Scientist: The target is parafibromin, with this sequence: MAISDWCLLFLVNTTAFVLSLANSSRTPIIIIPAATTSLITMLNAKDLLQDLKFITSEDKKKQGIQRDNEVLLQRRKDQVQPGGATISVTVPYRVIDQPLKLAPQDWDRVVAVFVQGPAWQFKGWPWLLPDGSPVDIFAKIRAFHLKYDEARMDPNVQKWDVTVLELSHHKRHLDRPVFLRFWETLDRYMVKHKSHLRF

The starting design is a nanobody: QVQLQESGGGLVQAGGSLRLSCKASGIILRNYSTTWYRQAPGKERELVALISTRGTTKTVDSVKGRFTISRDNVQNTVYLEMNNLKPEDTAVYYCNAEDIKRGVEYWGQGTQVTVSS

A model of the two together, with the target as the first chain:
């Protein structure tokens, strides 16, 4: 038996173990729009959701930042311990913009979606109704929409069960409360509907 | 001025039935996701049943087939029909309403349900 056969077996087992840890059944998934006109993109999702500050995708491009296929957030949160003490913990979340590449079993880990507005965003998703309505998707996944406060509300966003997060176009000191409200809303939702996931 | 008022609790024998009501003022429950929670002494508050803005319902496995949530939009009231009650159903039952659009929630004061063996 060649030594290479044993190394290949070990490498395959090690790779599967690493992939299992990276794709833990407990790591929640957040889906964002693929559209370049979205206020949240793979270029700035970490700034918005982890660092709680709004930077435009245009500015990220000017800095030479290129997109990855996924972004791993390391969310810092205060966690109340038994006895009332508070500690700071870091909880991972995956951000993706190509949800149709997910394996069927990974959809159980999807906790949030950022809605762009057009119904075609959900083409090919599980739970899409035959008439193209995403109503059942929003029963399974908490939906958010990010817009400037001065922009008109998209008619679909207005009628759908979507939590609207409004940014000031100019007042960047108001960003942090908006993204804190995202996290507070998602935390309550996950307690209600996704208690099988760690967060 | 938003108020959720629970009613219909009380003492009942095992196997009995109760209907809880959550009547709202200051908001229109049709526009809210409404959830019944319960909390037994010394235990964490737990979800029992919910009804979405569109009327889709969910109940937890421990009460499935025994409890039914519904909404009356004319009376602005959400109900929890509880049948075949068991001593382990003894708890304070709370109504919760969430404005999905704004991400804001309201709570009622709770109503006591006691199931004797």

How does it sit, numbering sequentially along each chain?

Colleague: Its CDR3 loop makes most of the contacts. Binder Glu98 and Glu105 meet a basic patch formed by target Arg142, Arg188 and Lys192, while binder Ile100 and Lys101 lie along the target stretch from Val157 to Val164. CDR2 reaches target Val135, Asp161 and His193, and framework residues Tyr37 and Leu47 rest against target Lys192. These structures and every effect on binding are computed, not measured, with outcomes reflecting how a structure prediction model rates the interface.

Scientist: The first step is Glu98→Leu in the binder's CDR3. What happens?

Colleague: It ranks far lower. Glu98 forms salt bridges with target Arg142, Arg188 and Lys192, and with leucine the binder cannot be placed reliably. A neutral side chain presumably leaves that cluster of positive charges without its central partner. Glutamate stays.

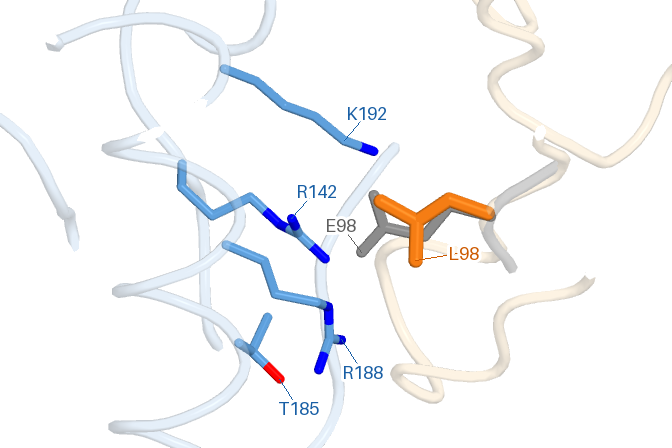
Glu98→Leu laid onto the parent's pose, with the old side chain gray, the new one orange, and target Arg142, Arg188 and Lys192 blue. Only one of the repeated predictions is pictured each time, with dashes for its possible hydrogen bonds; the description keeps to bonds found in a majority of the models.

Scientist: What about Arg54→Tyr in CDR2?

Colleague: It ranks about level and is not kept. Arginine lies against target Val135, and tyrosine preserves that contact while also meeting target Asp161. Binder Lys58 gains a hydrogen bond to the backbone of target Lys192, but these additions bring no clear advantage.

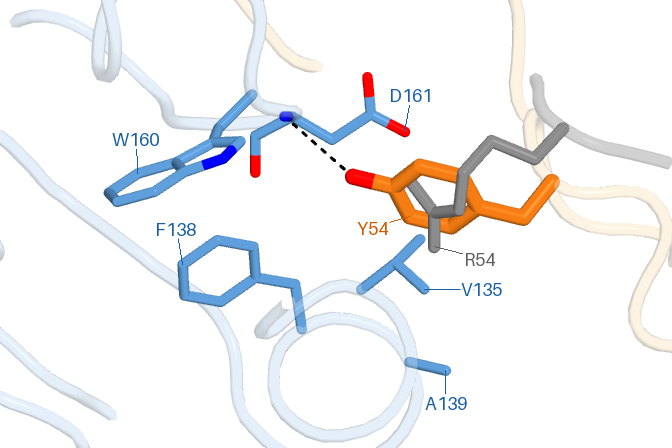
Arg54→Tyr beside target Val135, Trp160 and Asp161.

Scientist: And Glu105→Asp in CDR3?

Colleague: That ranks higher and becomes the parent sequence, the one that further mutations build on. Aspartate keeps the salt bridge to target Arg188 and also nestles against it. Binder Gly103 gains a backbone hydrogen bond to target Thr185, and binder Lys58 bonds to the backbone of target Lys192. The same charge on a shorter side chain may let the loop settle closer to the helix.

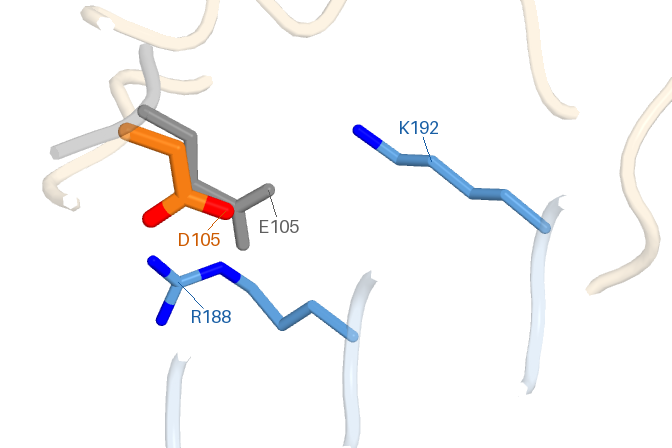
Glu105→Asp with target Arg188 and Lys192.

Scientist: How does Arg54→Lys fare?

Colleague: It ranks lower, so arginine stays. In this parent, Arg54 touches target Val135 and forms a salt bridge with target Asp161, whereas lysine turns to target Lys159. Contacts shift elsewhere too: binder Leu47, Leu50 and Lys58 lose contacts around target Lys192 and His193, while binder Tyr37 and Asn96 pick up Lys192. Positive charge alone seems insufficient here.

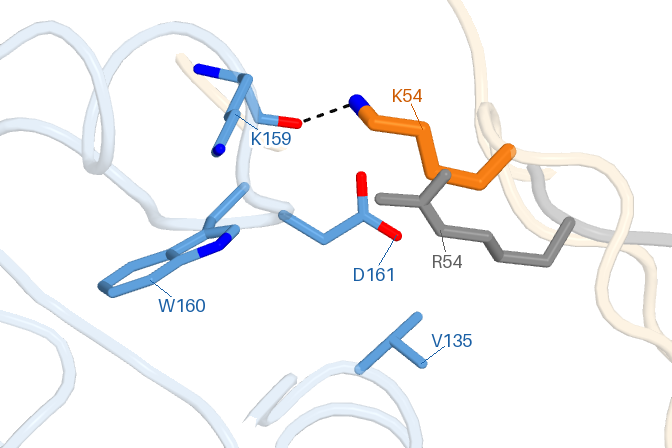
Arg54→Lys among target Val135, Lys159 and Asp161.

Scientist: The next step pairs Ile100→Leu with Lys101→Ser in CDR3.

Colleague: The pair ranks far lower and is dropped. In the parent, Ile100 rests on target Arg142 and Asp161, and Lys101 hydrogen-bonds to the backbone of target Val157, Gln158, Trp160 and Val162. The variant has no dependable pose. Serine is probably too short to reach those backbone oxygens, but the two mutations cannot be judged separately.

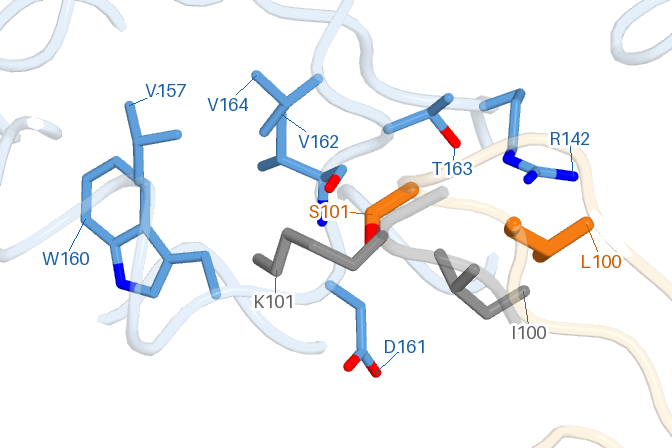
Ile100→Leu and Lys101→Ser laid onto the parent's pose, near target Arg142, Val157 and Trp160 through Val164.

Scientist: What do Thr53→Asn and Arg54→Phe do together in CDR2?

Colleague: They rank far lower, and the parent sequence stands. Thr53's hydrogen bond to target Asp161 fades to a glancing contact with asparagine. Phenylalanine leaves target Val135 and Asp161 for Lys159, and binder Leu50 and Lys58 let go of target His193 and Lys192. This step alone cannot say which mutation is responsible.

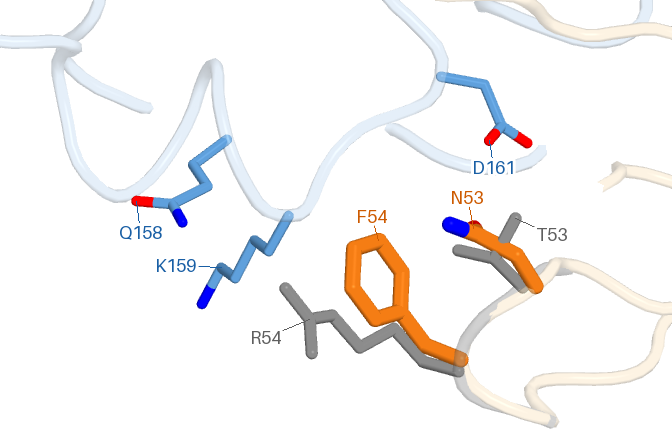
Thr53→Asn and Arg54→Phe, with the old binder laid onto the new pose, near target Gln158, Lys159 and Asp161.

Scientist: And Leu50→Gln in CDR2 with Gly103→Asn in CDR3?

Colleague: This variant ranks far lower and is set aside. Leu50 normally leans on target His193, and Gly103's backbone bonds to target Thr185 and Arg188. With both replaced, the pose is too uncertain to read. Making a nonpolar contact polar could hurt, as could crowding the spot where glycine sits.

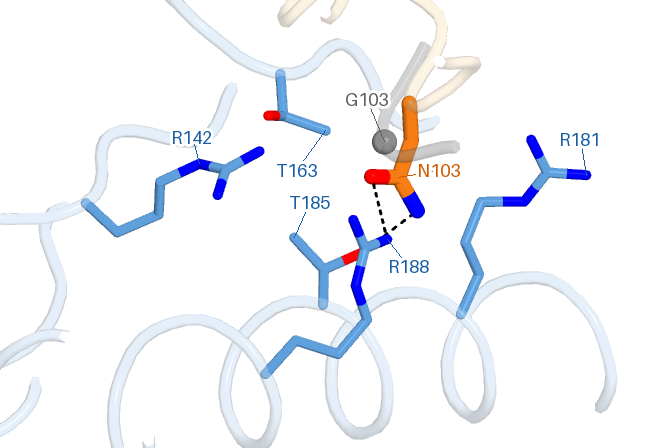
Gly103→Asn with target Arg181, Thr185 and Arg188.

Scientist: What comes of Arg54→Ile?

Colleague: It ranks lower and is not carried forward. Isoleucine still touches target Val135 but cannot form arginine's salt bridge to target Asp161. That suggests the nonpolar contact with Val135 is only part of what this position supplies.

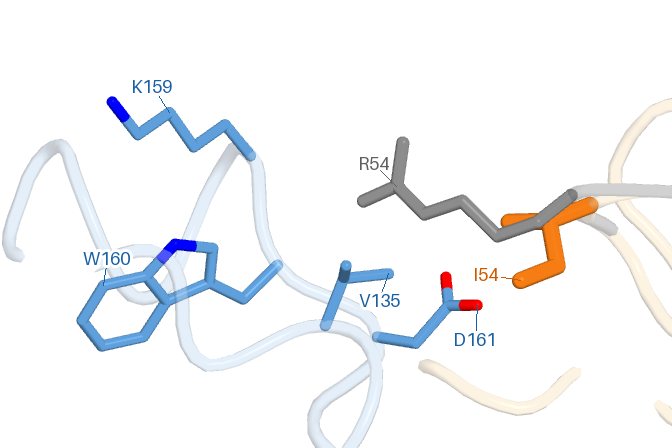
Arg54→Ile near target Val135 and Asp161.

Scientist: How about Ile100→Arg?

Colleague: It ranks far lower, so isoleucine remains. Ile100 fits against target Arg142 and Asp161 while its backbone bonds to target Thr163. With arginine, no trustworthy pose emerges. A long, positive side chain beside the target's own Arg142 plausibly brings both repulsion and crowding.

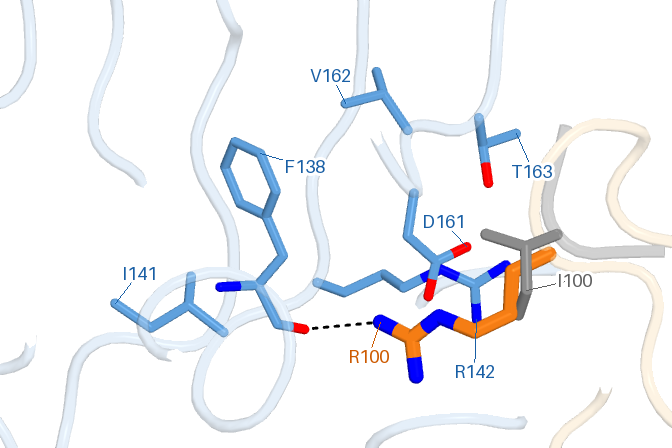
Ile100→Arg beside target Arg142, Asp161 and Thr163.

Scientist: Next come Arg54→Ser in CDR2 and Arg102→Lys in CDR3.

Colleague: Together they rank lower, and neither is kept. Serine makes no lasting contact, giving up arginine's hold on target Val135 and Asp161. At binder position 102, either residue only grazes target Thr163 and Arg181. The visible loss is at position 54, though the pairing leaves the cause open.

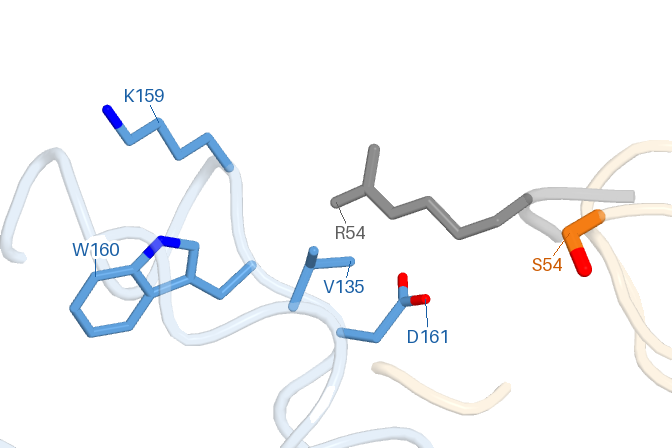
Arg54→Ser with target Val135, Lys159 and Asp161.

Scientist: What of Thr35→Val in CDR1 with Val104→Thr in CDR3?

Colleague: That combination ranks far lower and is discarded. Val35 presses on target Lys192, which threonine only brushes, and position 104 stays at the margin near target Arg188. Binder Leu50 loses its contact with target His193. These modest changes do not readily explain so large a drop.

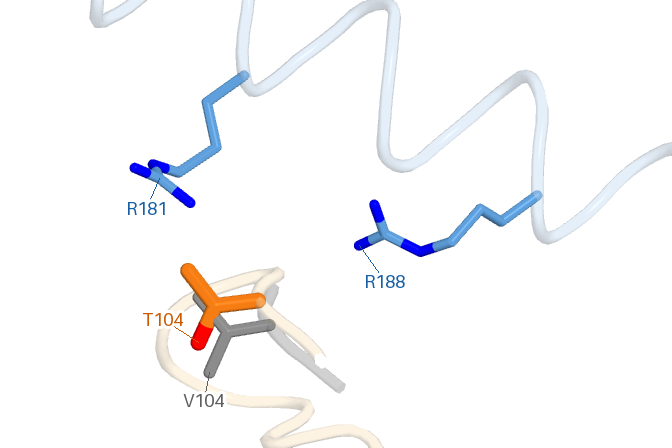
Val104→Thr near target Arg181 and Arg188.

Scientist: And Lys58→Ala in CDR2?

Colleague: Alanine ranks far lower, so lysine stays. Lys58 hydrogen-bonds to the backbone of target Lys192, while alanine has no stable contact. In CDR3, Gly103 also loses its bond to target Thr185, and Asp105 its close packing with target Arg188. Lysine may therefore help seat the binder along this whole helix.

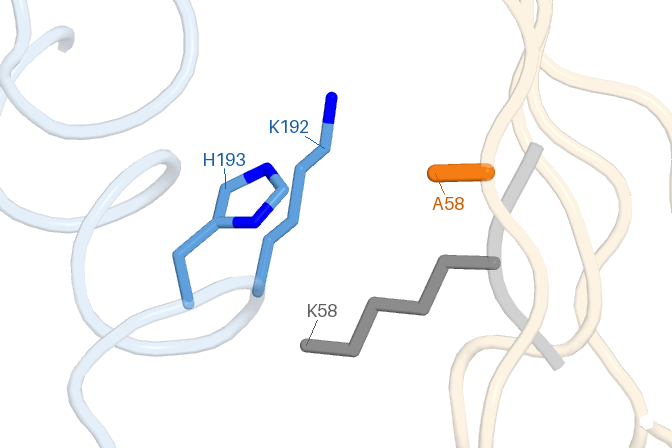
Lys58→Ala beside target Lys192 and His193.

Scientist: What does Thr53→Asn do by itself?

Colleague: It ranks higher and joins Asp105 in the parent sequence. Both threonine and asparagine hydrogen-bond to target Asp161, so the contacts do not explain the gain, though the amide may offer better geometry. The earlier drop with Asn53 and Phe54 now points to phenylalanine, alone or in that combination.

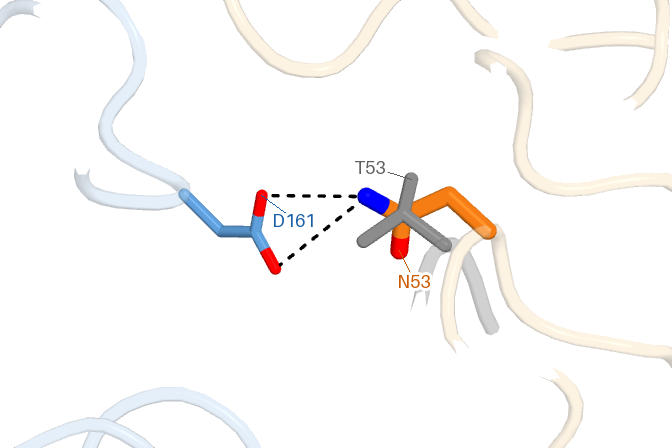
Thr53→Asn with target Asp161.

Scientist: From that parent, how does Lys58→Leu do?

Colleague: It ranks lower and is not adopted. Leucine only skims target Lys192, and its side chain cannot donate lysine's hydrogen bond to that residue's backbone. Taken with alanine, this suggests that the position needs both reach and a polar tip.

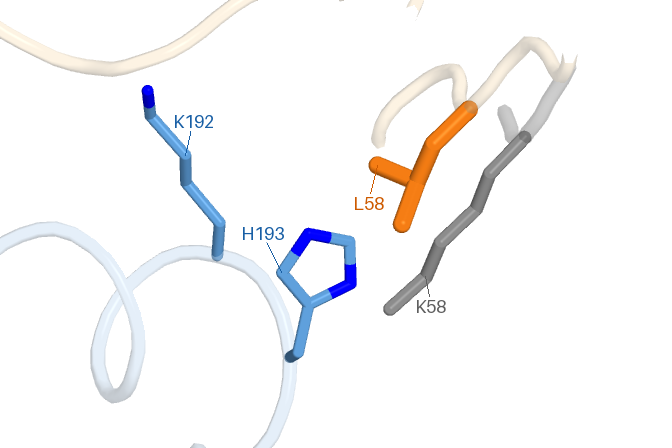
Lys58→Leu near target Lys192 and His193.

Scientist: And Ile100→Thr?

Colleague: Threonine ranks lower, leaving the parent unchanged. Both residues make backbone hydrogen bonds to target Arg142 and Thr163 and lie against target Asp161, so the contacts show no cause. Perhaps the smaller, more polar side chain fills the space less well.

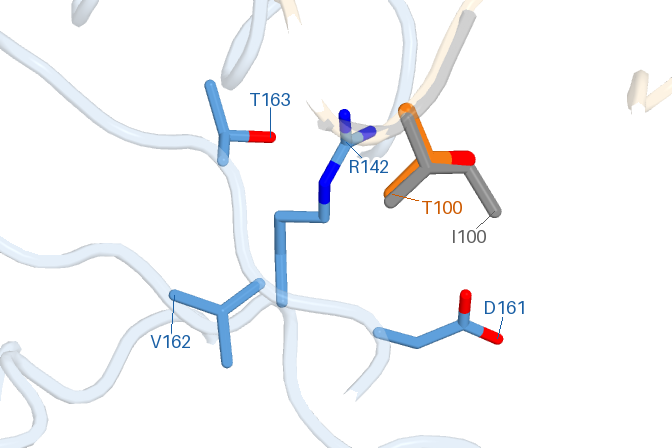
Ile100→Thr among target Arg142, Asp161 and Thr163.

Scientist: What happens with Gly103→Ser?

Colleague: It ranks far lower, and glycine is retained. Glycine bonds to target Thr185 and Arg188 through its backbone. Serine still hydrogen-bonds to both and also presses on Thr185, so no partner is lost. The loop may need glycine's small size or backbone freedom, which would also fit the earlier variant containing Asn103.

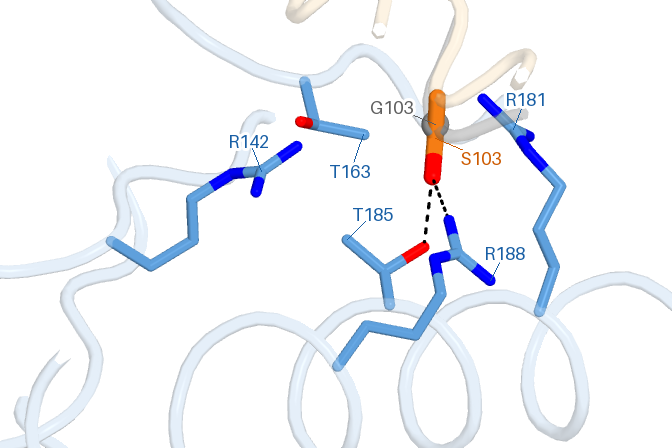
Gly103→Ser with target Arg181, Thr185 and Arg188.

Scientist: The next step combines Ser33→Glu in CDR1 with Thr56→Ile in CDR2.

Colleague: It ranks higher, and both mutations enter the parent sequence. Ser33 scarcely reaches target Lys192, whereas glutamate forms a salt bridge with it and a hydrogen bond with target His193. Position 56 has no persistent contact either way, and binder Lys101 loses its packing against target Val164. The new acid is the likelier contributor, although it is not tested alone.

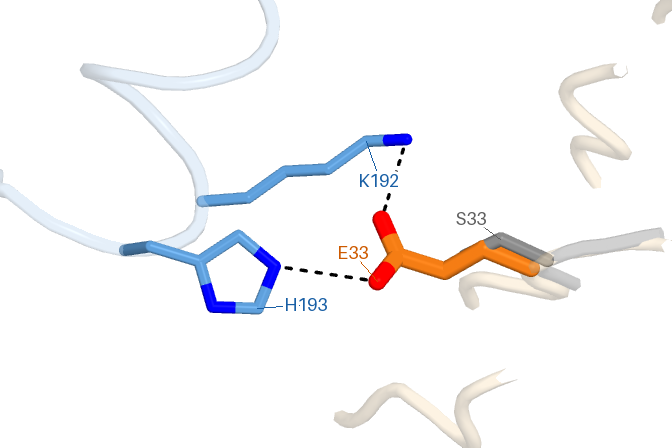
Ser33→Glu beside target Lys192 and His193.

Scientist: What about Asn31→Phe in CDR1 with Val104→Thr in CDR3?

Colleague: The ranking is essentially unchanged, so neither is kept. Position 31 does not engage the target with either residue. Val104 lightly touches target Arg188, and threonine brushes both that residue and target Arg181. This hints that Thr35→Val drove the earlier drop, but the parent and the accompanying mutation both differ.

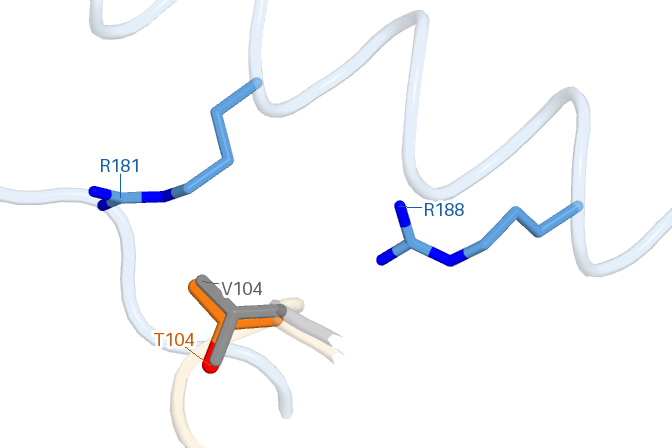
Val104→Thr with target Arg181 and Arg188.

Scientist: Which design comes out best overall?

Colleague: The one carrying Ser33→Glu, Thr53→Asn, Thr56→Ile and Glu105→Asp. It ranks far higher than the start, and its interface is predicted with confidence.

Its sequence is: QVQLQESGGGLVQAGGSLRLSCKASGIILRNYETTWYRQAPGKERELVALISNRGITKTVDSVKGRFTISRDNVQNTVYLEMNNLKPEDTAVYYCNAEDIKRGVDYWGQGTQVTVSS

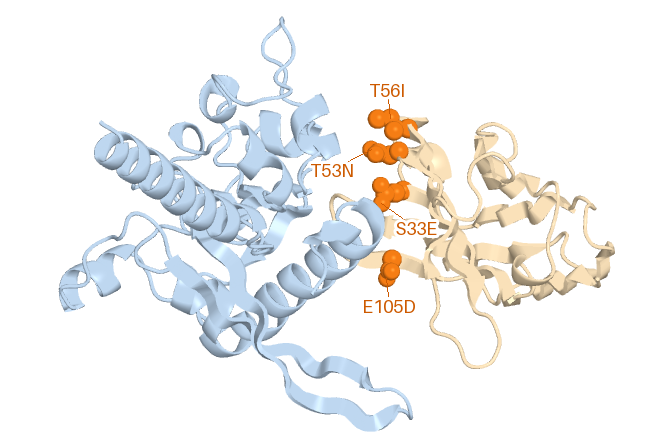
The whole final complex, with the target pale blue, the binder pale orange and the side chains that differ from the start as orange spheres.

Scientist: So what does this target want from a binder?

Colleague: The predictions favor acidic side chains facing its basic patch. Binder Glu98 sits among target Arg142, Arg188 and Lys192, and the short Asp105 pairs with Arg188. Binder Glu33 probably helps by reaching target Lys192 and His193.

They also favor a closely fitting CDR3, with nonpolar isoleucine at 100, a long lysine at 101 reaching the target's backbone, and glycine at 103 against the helix. In CDR2, they prefer asparagine at 53 for target Asp161, and lysine at 58 for the backbone of target Lys192. Binder Arg54 rests on target Val135 and, in the final design, forms a salt bridge with target Asp136. Only tyrosine matches it, and that comparison is in the starting design. Binder Leu47 and Leu50 supply nonpolar packing around target Lys192 and His193.

The changes to avoid are a nonpolar replacement for the acid at 98, a side chain at 103, a positive or small polar residue at 100, and loss of the hydrogen-bond donor at 58. Keeping the charge or the contact partners does not guarantee the same predicted binding, as lysine at 54 and serine at 103 show, so side-chain size and shape appear to matter as well.